# Antibody side chains against an arthropod PNT domain

The target was a PNT domain-containing protein from Arthropoda.

Target sequence: MPAQVPPLTPGTNKKMTEALKASFASWEKEQIKLNIVKDPREWNETAVEHWLSWAIREFSLEGVKLQQFCMRGKDICAMGKEAFLARAPPFMGDILWEHLEILQKGVEYTDCYPP

Starting antibody Fv, numbered sequentially along each chain: VH: QVQLQQSDAELVKPGASVKISCKASGYSFLLRGVHWVKQKPEQGLEWIGYIYPFNDYTKYNEKFKGKATLTADKSSSTAYMQLNSLTSEDSAVYFCKMGAEGYWGQGTTLTVSS VL: DIVMTQSQKFMSTSLGNRVSVTCKASQNLYFVLAWFQQKPGQSPKTLIYSIPLRSSGVPDRFTGSGSGTDFTLTINNVQSEDLAEYFCQQDLSYPVTFGGGTKLEIK

Computed backbone of the complex, before any changes:
């Protein structure tokens, strides 16, 4: 039913990915101040709350609720895209998921190319 | 360096409309809501709404529906707020704001002369 | 809507003193609360953008504390340039809402 899909759920695309990368410095700054590890799969519940609160403020994520994500980073990363998006409003959830995917890929890139 | 540069102060007559601009530089415009805030001395700060430049989504405070219209120009990284049917109650300083750290524009003073 | 209450509208203190500005939210904000400083004739300046995080360039004598519904901005070693109005804000839930402000006078 395309007519009932909100216009705020464009799905993941390269334009969104490029825009999200521009916010990496903002998250990295907050992450360093809070001593949160880079790998989101290693985040405790508090670190997940900090990430969500940052994203809500940075991307103006109307309707995202922290209580829907009271879990460890490993659980968020492992739940799969469909389950993740069901916990957030359309479009807002896509932004969160894509940012989370970028963070995970950043760690994998580092692991694959050791000094 | 993040900068939000707003348009100059406006002096207008009741019943007119104005369009206030907010140009962002030093920060990605596309996936950040540009928020607008009204300040009157006796009423404090009021959130007007935001626009999301990626897809032009807008959300308005109910108090400002019909009063404010938010638009954005992605190519110039500029957000706009149009205020319609102006009255003396619309005389205020208007700010734009964006980002997790809360970057504020310098403000645009609107005076509606009765 | 989340109501933000700053019970003290005015506060007076002396140079070098410690002052605490309070803010109460009608709903749980976790630690997602910001503090702004606004000097006369100027735009607001973010001091704390989420408890306890200070914005860049803000002196460490400004500290934010609290969680849930009760929050405090503490200004240690008050300086003459701290003459301003202080607002709390939540943007965890829409509409975004602000406290009524606390005007700090320095004797």
């Amino acid at each position: 039913m395309p007519a009932q899909v909100p216009p705020l759920t464009p799905g993941t695309n390269k334009k969104m990915t490029e825009a999200l990368k521009a916010s990496f410095a903002s998250w990295e700054k907050e992450q360093i101040k809070l001593n949160i590890v880079k790998d989101p799969r290693e985040w405790n519940e508090t670190a997940v709350e900090h990430w969500l609160s940052w994203a809500i403020r940075e991307f103006s994520l109307e309707g995202v609720k922290l209580q829907q994500f009271c879990m460890r980073g490993k659980d968020i990363c492992a739940m799969g895209k469909e389950a993740f998006l069901a916990r957030a409003p359309p479009f807002m959830g896509d932004i969160l998921w894509e940012h989370l995917e970028i963070l995970q890929k950043g760690v994998e890139y580092t692991d694959c190319y050791p000094p | 360096q993040v900068q939000l540069q707003q348009s100059d102060a406006e002096l207008v007559k009741p019943g007119a409309s104005v369009k206030i601009s907010c140009k962002a530089s030093g920060y990605s415009f596309l996936l950040r809501g540009v928020h607008w805030v009204k300040q009157k001395p006796e009423q404090g700060l009021e959130w007007i709404g935001y626009i999301y430049p990626f897809n032009d989504y807008t959300k308005y405070n109910e108090k400002f529906k019909g009063k404010a219209t938010l638009t954005a120009d992605k190519s110039s990284s500029t957000a706009y707020m149009q205020l319609n049917s102006l009255t003396s109650e619309d005389s205020a300083v208007y700010f734009c704001k964006m980002g997790a750290e809360g970057y504020w524009g310098q403000g645009t003073t609107l005076t509606v002369s009765s | 809507d989340i109501v933000m209450t700053q019970s003290q509208k005015f506060m007076s203190t002396s140079l070098g003193n410690r002052v605490s500005v309070t803010c109460k939210a009608s709903q749980n904000l976790y630690f997602v609360l910001a503090w702004f400083q606004q000097k006369p004739g100027q735009s607001p300046k973010t001091l704390i953008y989420s408890i306890p995080l200070r914005s860049s360039g803000v002196p460490d004598r400004f500290t934010g504390s609290g969680s849930g519904t009760d929050f405090t901005l503490t200004i240690n070693n008050v300086q003459s340039e701290d003459l301003a109005e202080y607002f709390c804000q939540q943007d965890l839930s829409y509409p975004v809402t602000f406290g009524g402000g606390t005007k700090l006078e320095i004797k």

All structures and binding effects described here came from computer prediction, not from experiments.

## Around the target's R57, E58 and S60

The first mutant was VH G33->Q + VL L53->I. The glycine's backbone had hydrogen-bonded to the target's S60, while the leucine lay against its E30, K33 and L34. The mutant underperformed badly in silico and gave no reliable pose. Glutamine may have crowded a site sized for glycine, though isoleucine could also have contributed.

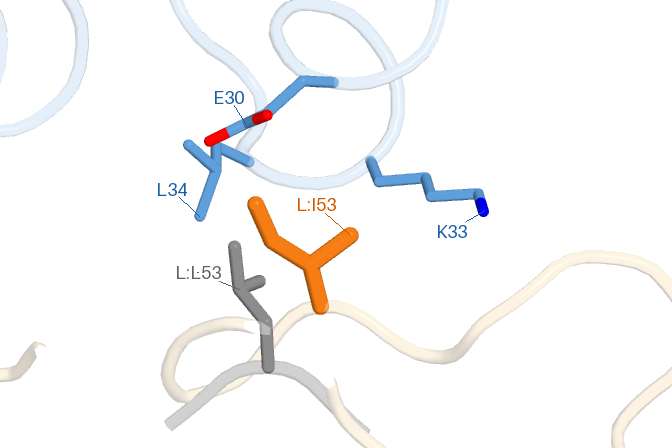
VL L53->I beside target E30, K33 and L34, with the old side chain gray, the new one orange and target residues blue. Throughout, dashed lines are the polar contacts of just the one model drawn; the discussion ignores those that don't recur across predictions.

In VH R32->H + VH F54->L, the arginine had hydrogen-bonded to target S23 and formed a salt bridge with E58, while the phenylalanine covered target K15, M16 and F91. Predicted binding hardly changed. Histidine hydrogen-bonded to E58, leucine touched T12 and F91, and VH G33 lost its bond. The salt bridge seemed replaceable by a hydrogen bond.

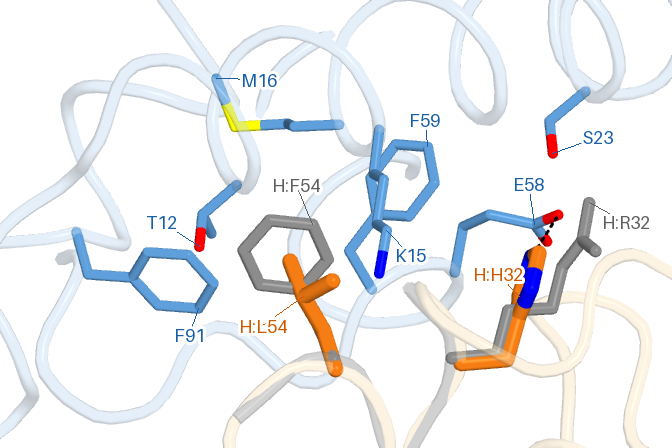
VH R32->H and VH F54->L near target M16, S23, E58 and F91.

VH Y57->H + VH G99->S + VL V32->Q replaced a hydrogen bond to target E62, a glycine grazing R57 and E58, and a valine resting on S53. These swaps were predicted to weaken binding greatly. Without a dependable pose, the cause remained unclear.

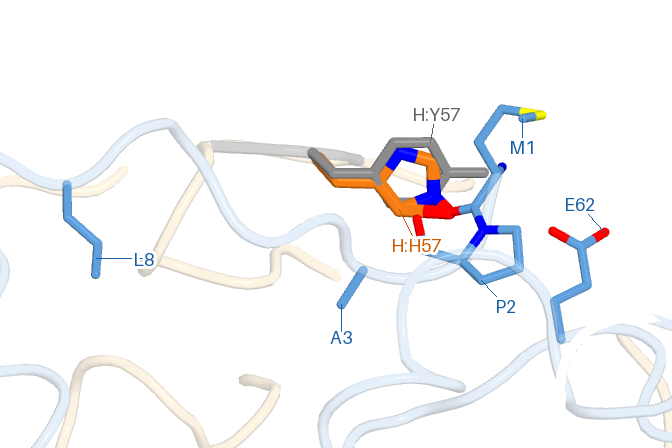
VH Y57->H near target P2, A3 and E62.

Next came VL Y30->H + VL S50->R. The tyrosine had leaned on target E49 and L66, and the serine had brushed S53 and R57. This mutant underperformed in silico, even though histidine hydrogen-bonded to E49 and arginine bonded to target E30 and H50. Polar groups must shed water to pair up, so such bonds may not have repaid their cost.

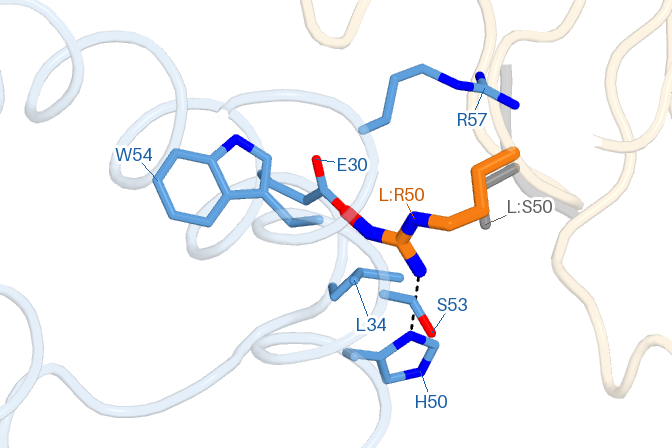
VL S50->R among target E30, H50, S53 and R57.

VH A100->V + VL Y94->F altered an alanine nestled against target R57 and E58, bonding to both through its backbone, and a tyrosine contacting S60 and E62. The pair was predicted to weaken binding sharply, and no convincing pose emerged. Either valine's extra bulk or the missing tyrosine hydroxyl could have mattered.

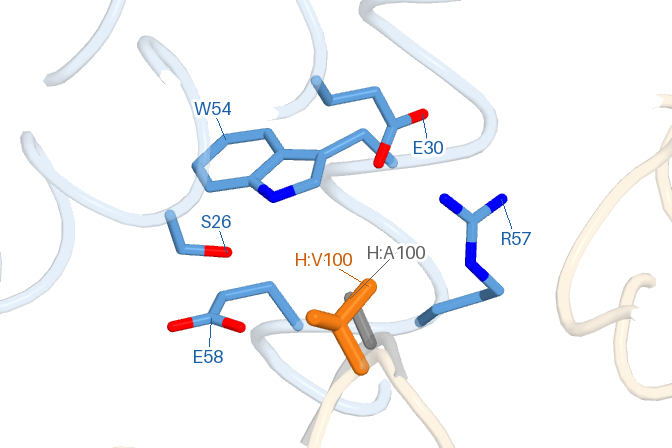
VH A100->V beside target W54, R57 and E58.

VH Y27->V + VH N55->T + VH Y57->F changed residues that had, respectively, hydrogen-bonded to target E58, touched F91 and hydrogen-bonded to E62. The mutant underperformed the starting design in silico. Valine made no lasting contact, while threonine and phenylalanine met target V5 and P2. Losing the tyrosines' bonds to glutamates was a plausible cost.

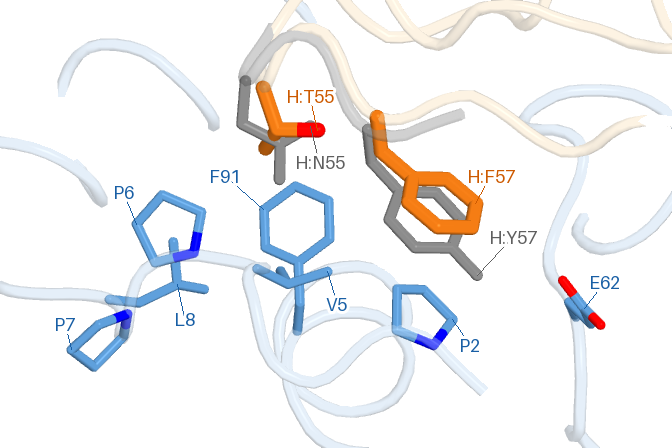
VH N55->T and VH Y57->F near target P2, V5, E62 and F91.

## The CDR1 loops and their neighbors

VH R32->H + VL L33->F again replaced the arginine bound to target S23 and E58, this time alongside a leucine with no stable target contact. The mutant outperformed the start in silico and became the current lead. Histidine hydrogen-bonded to both S23 and E58. Phenylalanine only grazed target R57, but VL F31, V32 and S50 gained contacts with target S53, I56 and E30, respectively. Since the earlier histidine mutant had been neutral, the new ring may have helped by repositioning its neighbors, although it was never tried alone.

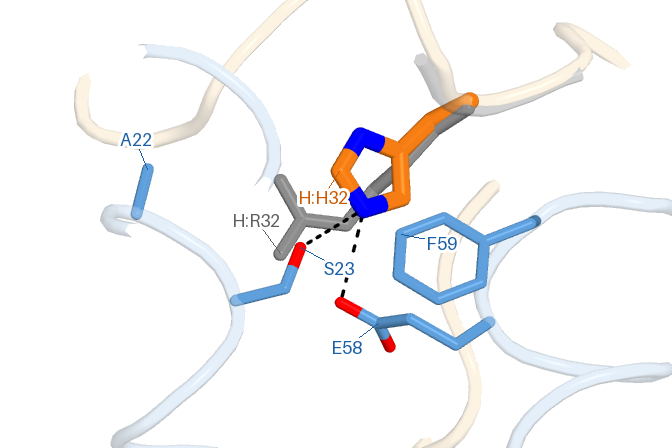
VH R32->H beside target S23, E58 and F59.

The following mutant, VH G33->N + VH Y50->F + VH F54->Y, involved the glycine bonded to target S60, a tyrosine contacting S60 and E62, and the ring covering T12, M16 and F91. It fell far below the current lead in silico, with no trustworthy pose. Both replacements of VH G33 had now accompanied this result, suggesting little room there without proving it.

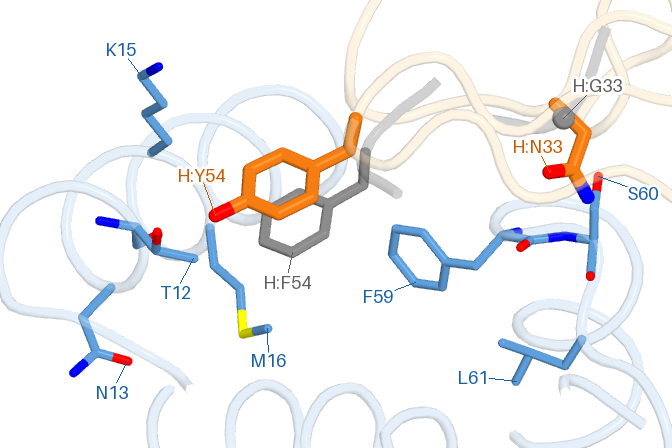
VH G33->N and VH F54->Y, overlaid on the earlier design's pose, near target T12, M16, F59 and S60.

VH A100->T + VL S56->A changed the alanine against target R57 and E58 and a serine hydrogen-bonded to K29. Predicted binding stayed level. Threonine hydrogen-bonded to E58, while both VL A56 and VH E101 lost their links to K29, which thus appeared dispensable. Threonine is shaped like valine, so bulk alone seemed unlikely to explain the earlier valine mutant.

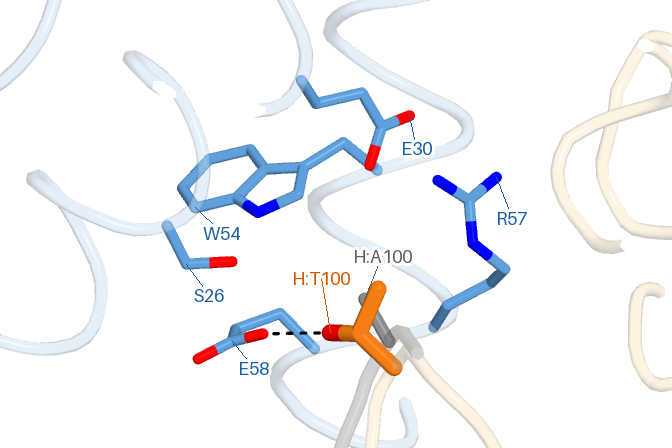
VH A100->T near target W54, R57 and E58.

## VH CDR2 and the VL loops

In VH Y52->L + VL S55->A + VL D91->E, the tyrosine had bonded to the backbone of target F59 and pressed against F59, S60 and F91. The serine had no regular partner, and the aspartate had formed a salt bridge with target R57. Together the swaps were predicted to strengthen binding, and this mutant became the current lead. Neither leucine nor alanine held a target contact, and glutamate merely skimmed I56 and R57. VH Y57 reached target A3, while VH G33 lost its bond. These contacts did not explain the gain.

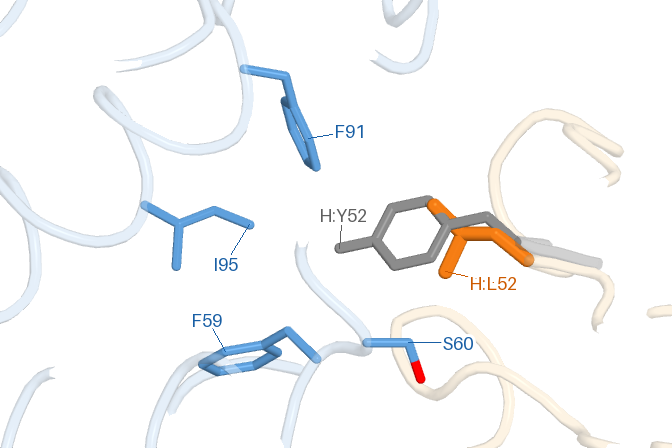
VH Y52->L near target F59, S60, F91 and I95.

VH Y50->V + VH N55->R + VL V32->A replaced a tyrosine bonded to the backbone of target S60, an asparagine grazing V5, and a valine against S53, I56 and R57. In silico, the mutant roughly matched the current lead. The smaller residues kept only faint contacts, perhaps offset by arginine lying against target V5 and F91.

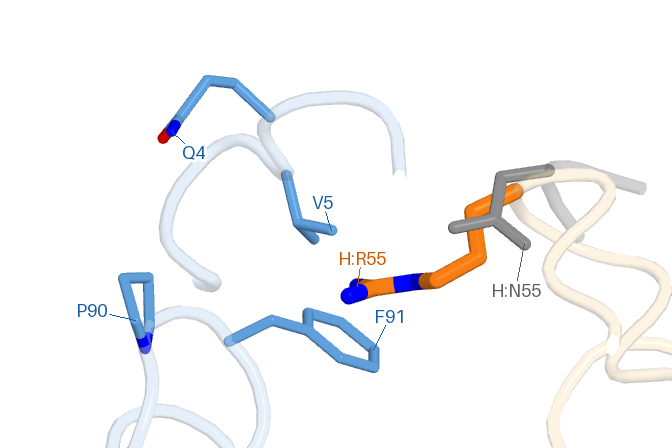
VH N55->R near target V5, P90 and F91.

With VH L31->I + VH F54->I, the leucine had touched target M16, A19, L20 and F59, and the phenylalanine T12, M16 and F91. Little changed in predicted binding. VH I31 let go of M16 and VH I54 of F91, but the other contacts survived. This greasy patch apparently accepted different hydrophobic shapes.

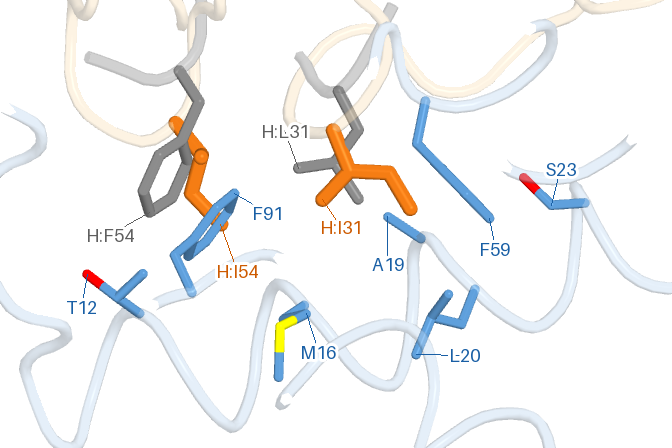
VH L31->I and VH F54->I against target M16, L20, F59 and F91.

VH Y27->L + VL S50->A + VL L92->M changed residues hydrogen-bonded to target E58 and E30, plus a leucine brushing I56 and L66. The result was a near tie in silico. Both hydrogen bonds disappeared, while methionine settled against I56 and L66. Either that packing compensated or those bonds were worth little, casting doubt on the earlier loss of VH Y27 as a cause.

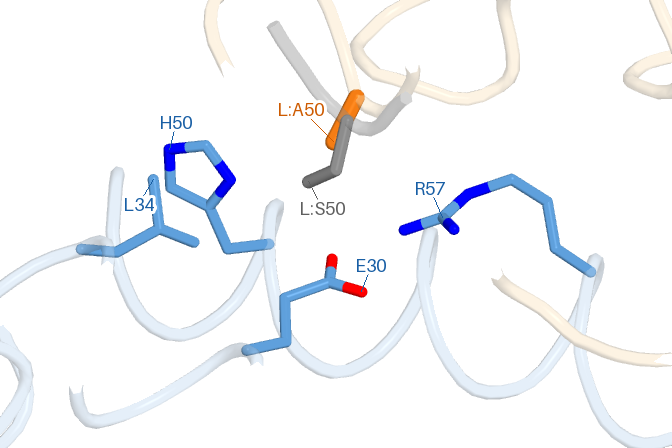
VL S50->A near target E30, H50 and R57.

## VL Y30 and the rim of the interface

VL Y30->F + VL E91->R swapped the tyrosine on target E49 and L66 and the glutamate skimming I56 and R57. The mutant was predicted neither to strengthen nor to weaken binding appreciably. Phenylalanine kept those contacts and added target Q67, while arginine bonded to the backbone of R57. The ring probably mattered more than its hydroxyl, and VL position 91 seemed not to require a negative charge.

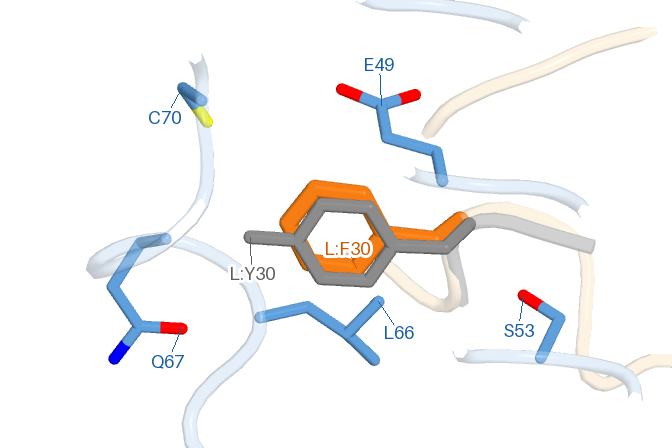
VL Y30->F near target E49, L66 and Q67.

VH S28->I + VL Y30->R replaced a serine just reaching target A19 and A22, and the same tyrosine on E49 and L66. It underperformed the current lead in silico. Isoleucine touched A22 and arginine formed a salt bridge with E49, but VH F54 came away from target T12 and M16. The new charge pair may not have covered the loss of aromatic packing.

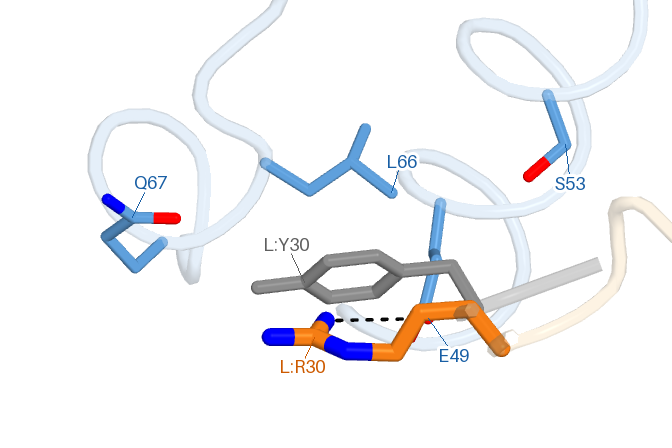
VL Y30->R near target E49, S53 and L66.

In VH Y57->N + VL E91->F, the tyrosine had touched target A3 and hydrogen-bonded to E62, while the glutamate lay loosely beside I56 and R57. The swaps were predicted to weaken binding. Phenylalanine rested on R57, but asparagine found no partner and VH Y50 lost hold of target S60. The shorter side chain probably could not reach E62.

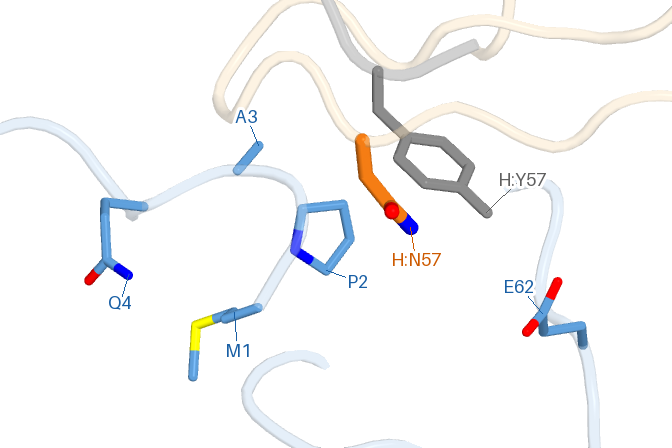
VH Y57->N near target A3, Q4 and E62.

VH F54->L + VL Y30->G + VL Y94->L removed the rings on target T12, M16 and F91, on E49 and L66, and on E62, the last also bonded to the backbone of S60. This mutant underperformed in silico. VH L54 lost M16, glycine scarcely reached the target, and VL L94 lost the S60 bond. Because the VH swap had been tolerated earlier, the VL swaps were likelier causes.

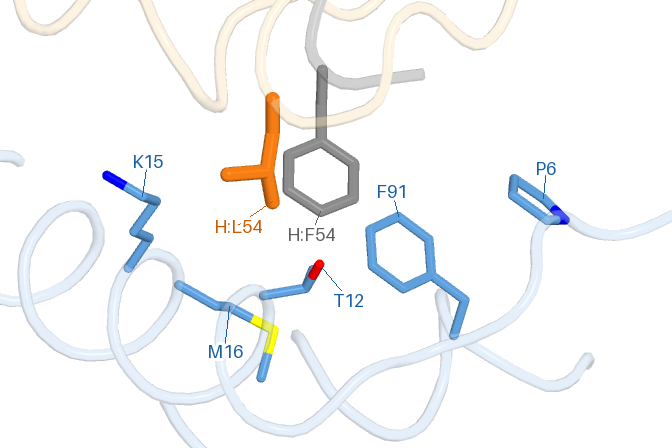
VH F54->L near target T12, K15, M16 and F91.

## The whole interface

The best design came from the tenth mutant and carried VH R32->H + VH Y52->L + VL L33->F + VL S55->A + VL D91->E. It far outperformed the start in silico, with moderate confidence in its predicted interface.

Final sequences: VH: QVQLQQSDAELVKPGASVKISCKASGYSFLLHGVHWVKQKPEQGLEWIGYILPFNDYTKYNEKFKGKATLTADKSSSTAYMQLNSLTSEDSAVYFCKMGAEGYWGQGTTLTVSS VL: DIVMTQSQKFMSTSLGNRVSVTCKASQNLYFVFAWFQQKPGQSPKTLIYSIPLRASGVPDRFTGSGSGTDFTLTINNVQSEDLAEYFCQQELSYPVTFGGGTKLEIK

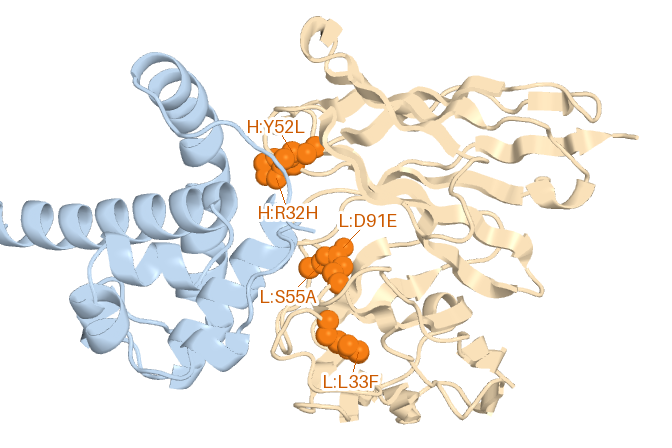
The final complex, with the target pale blue, the binder pale orange and side chains that differ from the start as orange spheres.

The predictions favored hydrogen-bonding side chains around the target's E58, S60 and E62: histidines at VH 32 and 35, and tyrosines at VH 57 and VL 94. VH K59 supplied a salt bridge to E62, and a compact residue at VH 100 fitted against target R57 and E58.

On either side, they favored hydrophobic cover: VH 31 and 54 over target M16, L20, F59 and F91, phenylalanine or tyrosine at VL 30 over E49 and L66, and a small nonpolar VL 32 near S53. The best design also kept VL F31 against target H50 and gained phenylalanine at VL 33, just behind the contact surface.

The predictions discouraged enlarging VH G33, replacing VH Y57 or VL Y94, and placing histidine, arginine or glycine at VL 30. Extra salt bridges to target E30 or E49 brought no predicted benefit. Because every mutant combined swaps, each of these preferences remained an inference.